Designing a nanobody against an Mrr-like N-terminal domain

How can a small binder cover bulky hydrophobic side chains while satisfying the charged and polar groups among them? That is the problem posed by the restriction system protein Mrr-like N-terminal domain-containing protein from a Crocinitomicaceae bacterium, whose largely helical site mixes tryptophan and methionine with lysine, arginine and glutamate.

Target sequence: MDSREQLQKSLVCMSLKTFIMSVPKQEDAFYPLLDVLAHGKPMWYENMRKRAKEKHFMHLDSIDLIATHSNGQPLLLNRMGWAKINLCIAGFIRTPARDVVQITEAGLAIWKRGTCGWKDLHATAEWQQKMGSEMPK

Starting nanobody: EVQLVESGGGLVQAGGSLRLSCAASGSIVSISQVGWYRQAPGKQRVVVASIASDGDIDYSNSVKGRFTISRDNAKNTVYLQMNSLKPEDTAVYYCWLLTRSARAYWGQGTQVTVSS

This is the structural model for those sequences.
């Protein structure tokens, strides 16, 4: 294999790895979801994800069209779904009705800090209470 | 109903290594997160490491770079490789699993003791 062919194969491999790694993870979606909910009013779940994608992940539209989860849903949207579940457990978001989401006072407080990661979720009393209530005695 | 069974704890000298295992069995449904908590004597139970459903991994600052969490989905097993152990790592280590429906399951815990 000549040097040009080997270099070309290496560049293709790096491009695929960069593409896969560029899809945001759940943690990368925590703050964007809170941000689009920061107005404080209830929103439809689908609108929350759409606006988060538009405001914070616009550069990833082609990724949404290509990368899918095993259930057929775009990978980014699926990860936002898991992020919403975990934000609810931590008490930053609530679901006042089916398919409706709303930021809580705790969610607004963390939103004002400008970032939100796993450490913030795990540190909440709501998260620890949830985990403690189901721990064996 | 899900059962979690930890193994691999024990007594080790500072600087040593241990590998914890957590085998999950039962009616396992969509998993949101799996990981490890630890509780030192007289302290609050705290997260050590976790793997989310999308493979996203988080470590506490105190173990980052020394501990590695991994999983083997074929065996329904989660591992915690603990290197460069310190006396401050002495604790009961608990495996935990969180489902999509936000139900948490816990193992019974395994003691890790690091002597100086």
């Amino acid at each position: 294999m000549d040097s040009r062919e080997q270099l070309q194969k290496s560049l293709v491999c790096m491009s695929l790895k960069t593409f896969i790694m560029s899809v945001p993870k759940q943690e990368d979606a925590f703050y964007p979801l809170l941000d689009v909910l920061a107005h404080g009013k209830p929103m439809w779940y689908e609108n929350m994800r759409k606006r988060a994608k538009e405001k914070h992940f616009m550069h990833l539209d082609s990724i949404d069209l290509i990368a899918t989860h095993s259930n057929g849903q775009p990978l980014l949207l699926n990860r936002m779904g898991w992020a919403k579940i975990n934000l609810c457990i931590a008490g930053f978001i609530r679901t006042p009705a089916r398919d409706v989401v709303q930021i809580t006072e705790a969610g607004l407080a963390i939103w004002k800090r400008g970032t939100c990661g796993w450490k913030d979720l795990h540190a909440t009393a709501e998260w620890q209470q949830k985990m403690g209530s189901e721990m064996p005695k | 109903e899900v059962q979690l069974v930890e193994s691999g704890g024990g007594l080790v000298q500072a600087g040593g290594s241990l590998r914890l295992s957590c085998a999950a069995s039962g009616s396992i449904v969509s998993i949101s997160q799996v990981g490890w908590y630890r509780q030192a004597p007289g302290k609050q139970r705290v997260v050590v490491a976790s793997i989310a459903s999308d493979g996203d991994i988080d470590y506490s600052n105190s173990v980052k770079g020394r501990f590695t969490i991994s999983r083997d989905n074929a065996k329904n097993t989660v591992y915690l490789q603990m290197n460069s152990l310190k006396p401050e790592d002495t604790a009961v280590y608990y495996c935990w699993l969180l489902t999509r429906s936000a139900r948490a399951y816990w193992g019974q815990g395994t003691q890790v003791t690091v002597s100086s």

All structures and binding outcomes here are computed, not measured, and may be mistaken. Residues are numbered sequentially along each chain, without an antibody scheme. Each trial alters the incumbent, the best nanobody so far, and is compared with it.

Q: What does asparagine in place of Asp54, in CDR2, do?

A: Predicted binding is reduced. Asp54 forms a salt bridge with target Arg79 and hydrogen bonds with target Lys25 and Gln26, whereas the variant cannot be placed reliably. Asparagine is similar in shape, so losing the charge beside Arg79 is the likely cause.

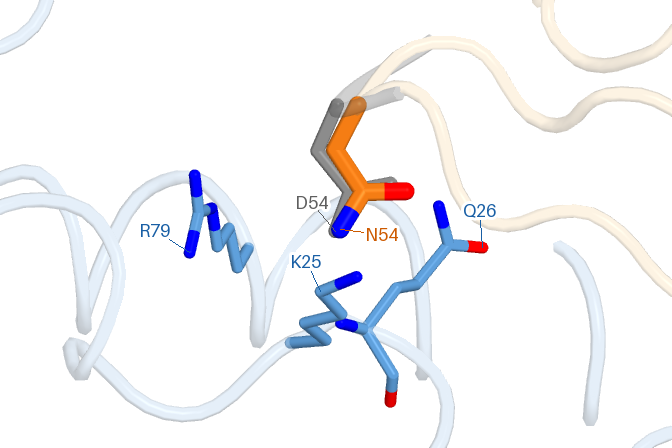
Asparagine in place of Asp54, with the old side chain gray, the new one orange, and target Lys25, Gln26 and Arg79 blue. Each close-up shows one of several predicted models, with close polar atoms joined by dashes; a bond that most other predictions lack is treated as absent in the text.

Q: What about asparagine in place of Asp56 in CDR2, with isoleucine in place of Ala104 in CDR3?

A: The pair reduces predicted binding. Asp56 hydrogen-bonds to target Trp118 and the Glu27 backbone, and Ala104 lies against target Glu134. No dependable arrangement emerges for the variant, and neither substitution can be singled out.

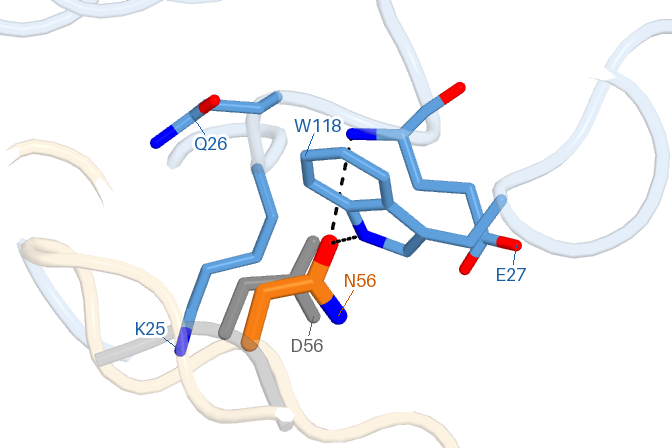
Asparagine in place of Asp56, near target Lys25, Glu27 and Trp118.

Q: How does CDR1 take tyrosine in place of Ser32 and isoleucine in place of Gln33?

A: Predicted binding is greatly reduced. Ser32 touches target Trp82 and hydrogen-bonds to target Asn86, while Gln33 meets target Trp118. The variant's placement is uncertain, but crowding or lost polar groups could be responsible.

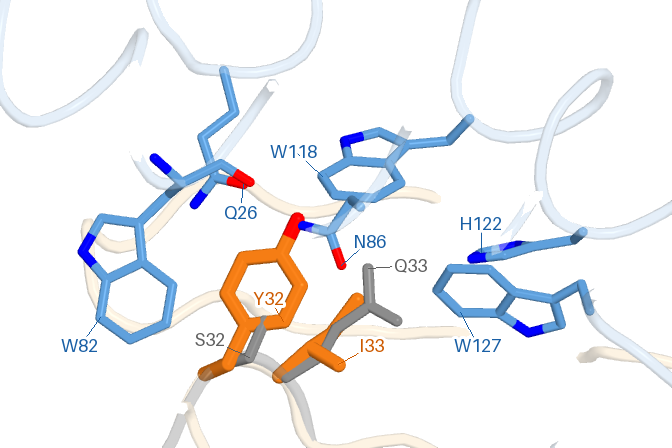
Tyrosine in place of Ser32 and isoleucine in place of Gln33, overlaid on the earlier pose near target Trp82, Asn86 and Trp118.

Q: What follows from arginine in place of Gln33?

A: Predicted binding is sharply reduced. Nothing reliable replaces the contact with target Trp118. A longer, charged side chain may fit this aromatic surface poorly.

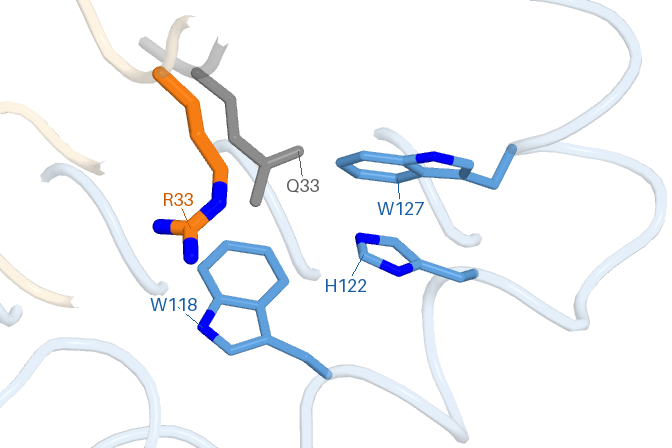
Arginine in place of Gln33, near target Trp118, His122 and Trp127.

Q: What does proline in place of Leu98, in CDR3, do?

A: It greatly reduces predicted binding. Leu98 nestles against target Ile89, Trp127 and Met131, and the variant finds no convincing fit. Proline probably sacrifices hydrophobic reach and may distort the backbone.

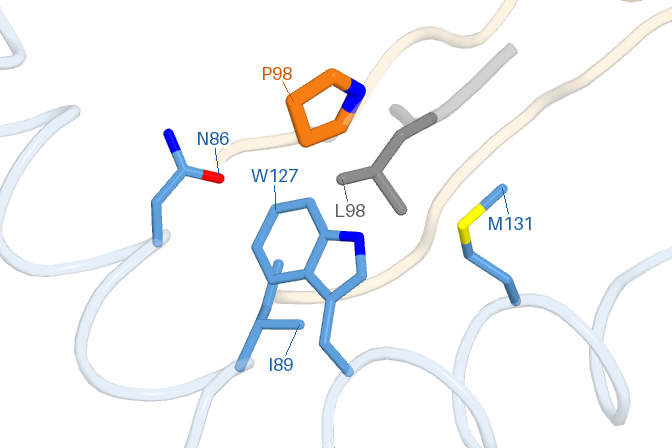
Proline in place of Leu98, near target Ile89, Trp127 and Met131.

Q: What about proline in place of Arg100, also in CDR3?

A: Predicted binding is improved, and Pro100 joins the incumbent. Arginine touches target Trp82 and Ile85, while proline keeps only Trp82. Binder Gln33 and Leu98 now reach that tryptophan too, and Gln33 hydrogen-bonds to target Asn86, although binder Ser32, Asp54 and Asp56 give up contacts. A stiffer loop may seat its neighbours better.

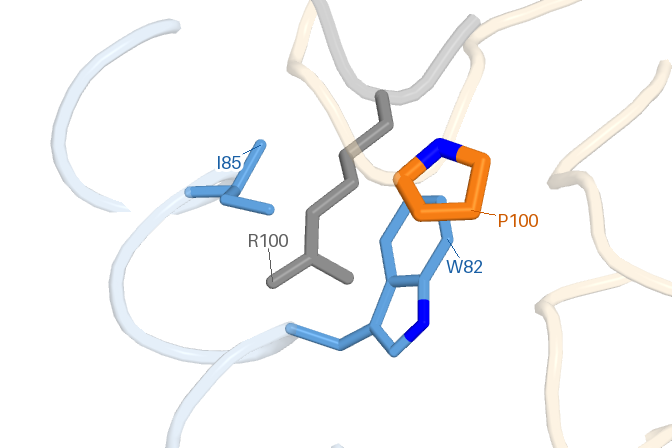
Proline in place of Arg100, near target Trp82 and Ile85.

Q: How does aspartate in place of Ser53, in CDR2, fare?

A: Predicted binding is greatly improved, and Asp53 is carried forward. Serine hydrogen-bonds to target Gln26 and Trp82, and aspartate to target His69, Asn78 and Trp82. The carboxylate appears to suit these hydrogen-bond donors, outweighing the bonds lost by binder Tyr37 and Trp106.

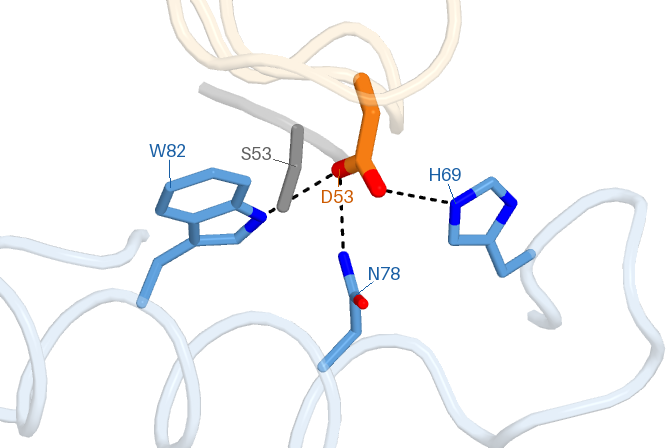
Aspartate in place of Ser53, with the old binder overlaid on the new pose, near target His69, Asn78 and Trp82.

Q: What happens with aspartate in place of Leu98?

A: Predicted binding is heavily reduced. Leu98 now rests against target Trp82, Ile85 and Ile89, while the variant has no trustworthy placement. Burying a charge among these nonpolar groups is probably costly.

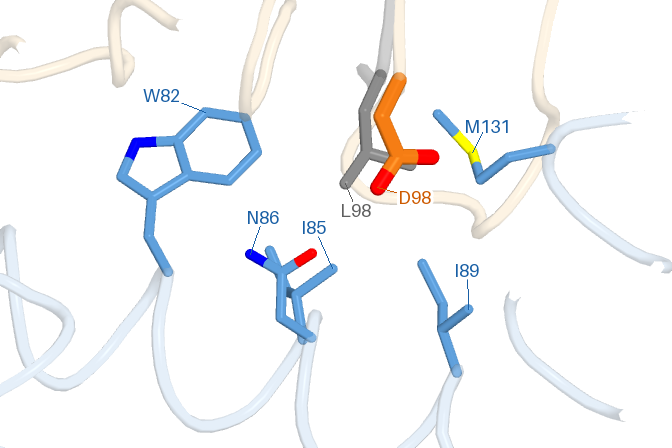
Aspartate in place of Leu98, overlaid on the earlier pose near target Trp82, Ile85 and Ile89.

Q: What about tyrosine in place of Asp56 with phenylalanine in place of Leu98?

A: Together they greatly reduce predicted binding. The incumbent's Asp56 forms salt bridges with target Lys25 and Arg79, which tyrosine cannot make, and phenylalanine may crowd leucine's niche. With the variant's position unresolved, either could be responsible.

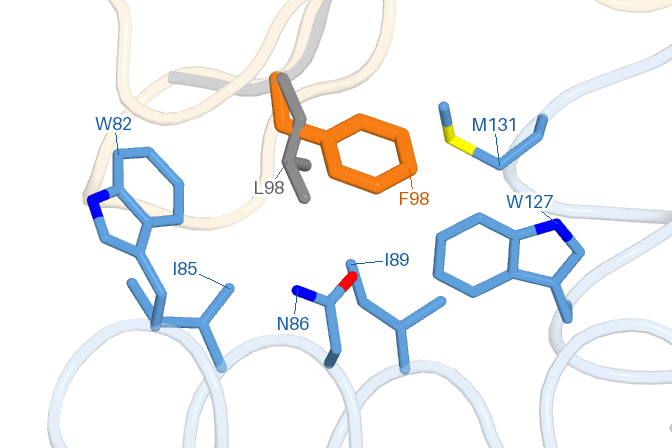
Phenylalanine in place of Leu98, overlaid on the earlier pose near target Trp82, Ile85 and Ile89.

Q: What does valine in place of Ala104 do?

A: Predicted binding is essentially unchanged, so alanine stays. Both side chains lie against target Lys130 and Met131, suggesting that the extra bulk fits but adds little.

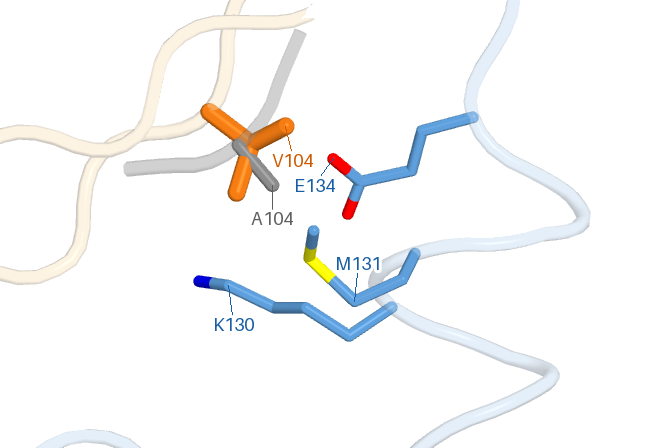
Valine in place of Ala104, near target Lys130, Met131 and Glu134.

Q: How does CDR2 take leucine in place of Ala52 and glutamate in place of Asp54?

A: Predicted binding is improved, and both enter the incumbent. Ala52 has no consistent contact, whereas Leu52 reaches target Gln26, Arg79 and Trp82. Glu54 gives up aspartate's contacts with target His69, Leu75, Asn78 and Arg79, and only grazes target Met21. The binder shifts, and its Asp53 trades hydrogen bonds to target Asn78 and Trp82 for the Arg79 salt bridge. Added packing may help, but neither substitution is tested alone.

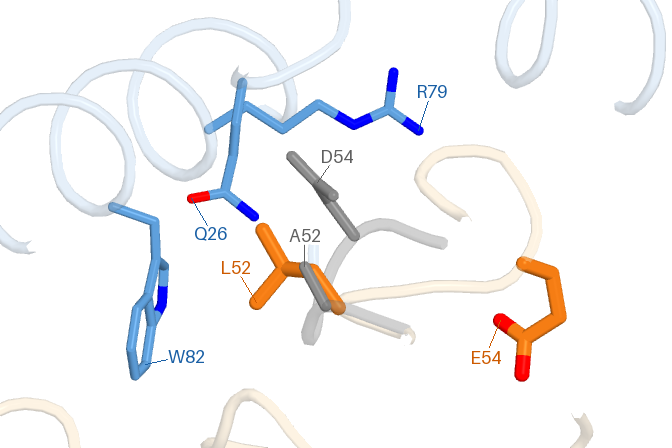
Leucine in place of Ala52 and glutamate in place of Asp54, with the old binder overlaid on the new pose, near target Gln26, Arg79 and Trp82.

Q: What follows from glutamate in place of Asp58 in CDR2, with glycine in place of Arg103 in CDR3?

A: Predicted binding is sharply reduced. Glu58 loses aspartate's contact with target Trp118 yet stays near the like charge of target Glu27. Arg103 only brushes target Glu134, and glycine has no lasting contact. Poorer CDR2 packing or a looser CDR3 could each contribute.

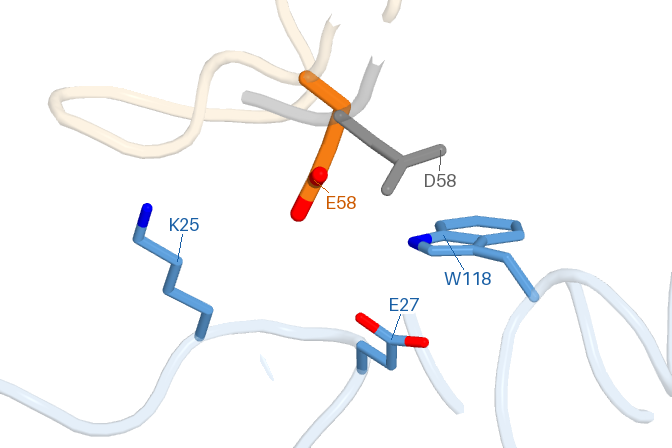
Glutamate in place of Asp58, near target Lys25, Glu27 and Trp118.

Q: What about alanine in place of Ser30, in CDR1?

A: Predicted binding holds about level, and serine stays. Ser30 skims target His69 and Ser70, and alanine skims only His69, so this position seems peripheral.

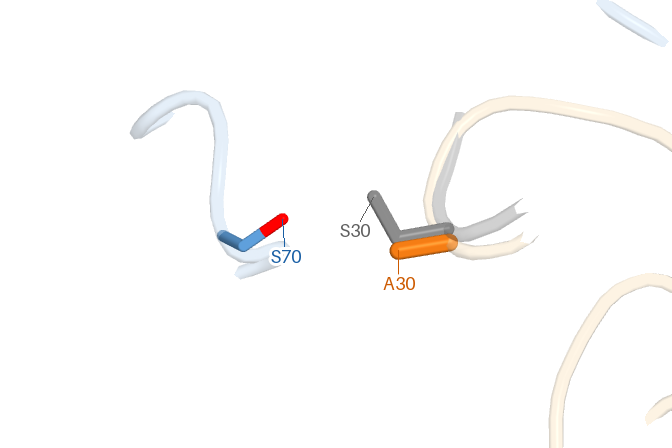
Alanine in place of Ser30, near target Ser70.

Q: How does threonine in place of Asp53 fare?

A: It reduces predicted binding. The salt bridge with target Arg79 becomes a hydrogen bond, with added packing against target Arg79 and Trp82. Charge pairing seems worth more here than that packing.

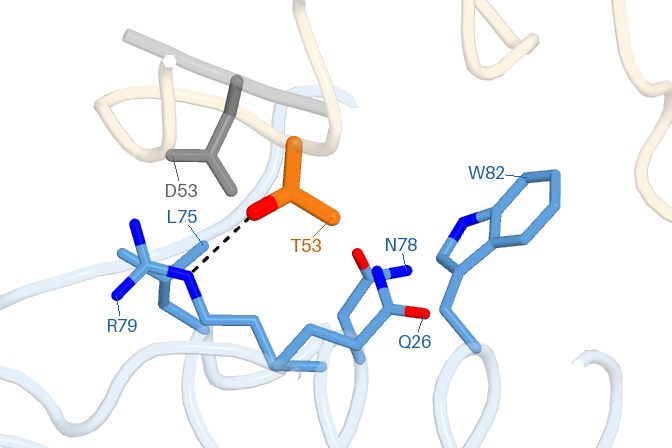
Threonine in place of Asp53, near target Asn78, Arg79 and Trp82.

Q: What happens with serine in place of Asp53 and arginine in place of Pro100?

A: Restoring these starting residues reduces predicted binding. Ser53 offers target Arg79 a hydrogen bond instead of a salt bridge, while Arg100, like proline, touches target Trp82. The lost charge echoes the threonine trial, though both substitutions may contribute.

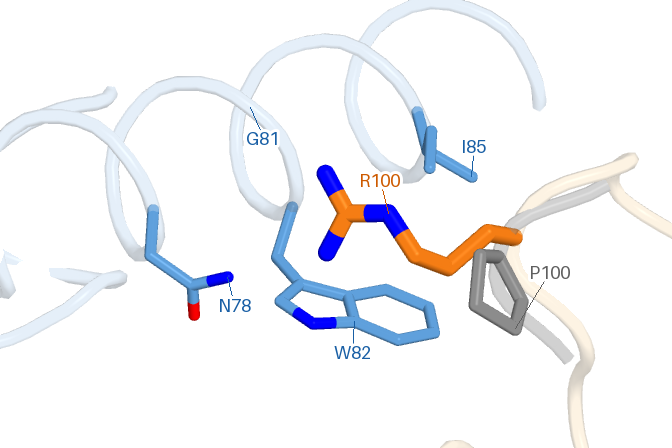
Arginine in place of Pro100, near target Trp82 and Ile85.

Q: What does asparagine in place of Thr99, in CDR3, do?

A: It leaves predicted binding about the same, and threonine stays. Either residue only grazes target Trp82, so probably little depends on the exchange.

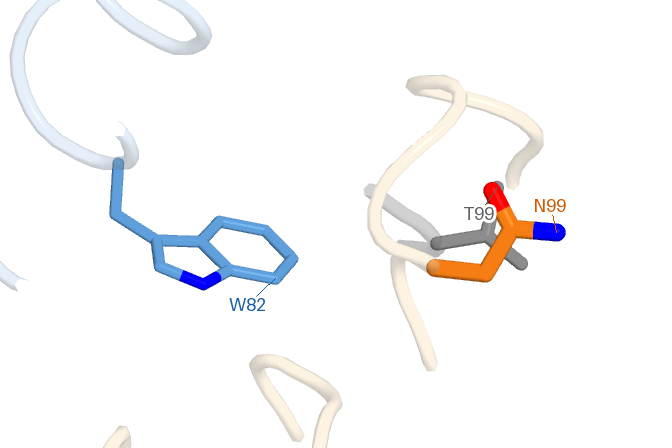
Asparagine in place of Thr99, near target Trp82.

Q: How does CDR2 take serine in place of Asp56 and phenylalanine in place of Ile57?

A: Predicted binding is greatly reduced. Ser56 loses aspartate's salt bridge with target Arg79 and its hydrogen bond to the target Gln26 backbone. Phe57 loses isoleucine's faint contact with target Lys25, and binder Leu52 comes away from target Gln26, Arg79 and Trp82. Asp56 may anchor the loop, but phenylalanine could also disturb it.

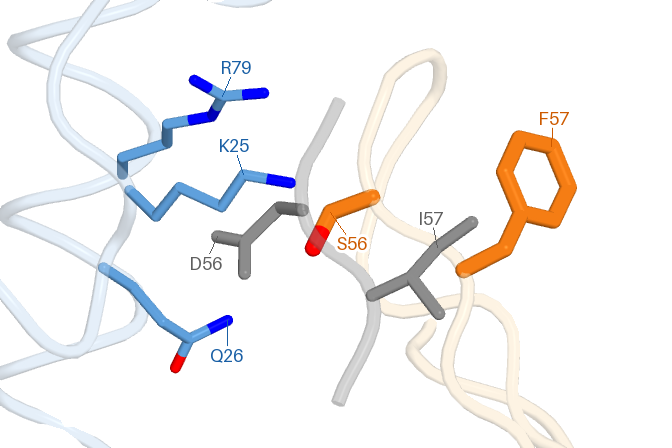
Serine in place of Asp56 and phenylalanine in place of Ile57, near target Lys25, Gln26 and Arg79.

The best design overall carries Leu52, Asp53, Glu54 and Pro100. Its predicted binding is greatly improved over the start, and its interface is modelled with confidence.

Final nanobody: EVQLVESGGGLVQAGGSLRLSCAASGSIVSISQVGWYRQAPGKQRVVVASILDEGDIDYSNSVKGRFTISRDNAKNTVYLQMNSLKPEDTAVYYCWLLTPSARAYWGQGTQVTVSS

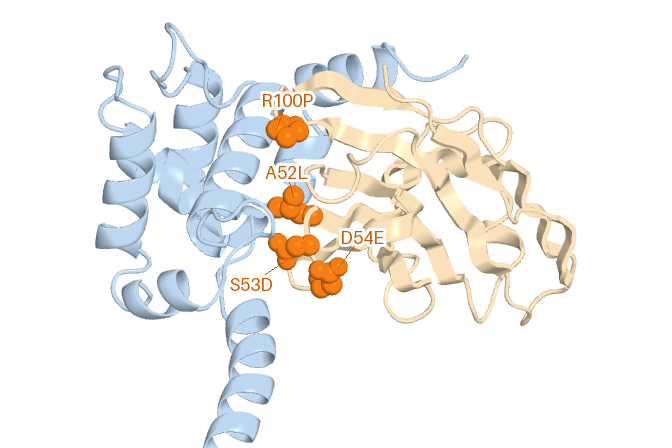
The final complex, with the target pale blue, the binder pale orange, and side chains that differ from the start as orange spheres.

The predictions favor a binder that surrounds target Trp82 with leucines at positions 52 and 98, proline at 100, and a glutamine at 33 that also hydrogen-bonds to target Gln26 and Asn86. Beside this, they favor aspartates at binder positions 53 and 56, paired with target Arg79. Support for Leu52 and Asp56 comes only from paired substitutions. Binder Tyr37, Trp96 and Trp106, never varied, extend the interface over target Trp127 and Met131.

The predictions disfavor removing the negative charge near target Arg79, putting proline or aspartate at binder position 98, and putting arginine at 33. The modest substitutions tried at binder positions 30, 99 and 104 make little predicted difference.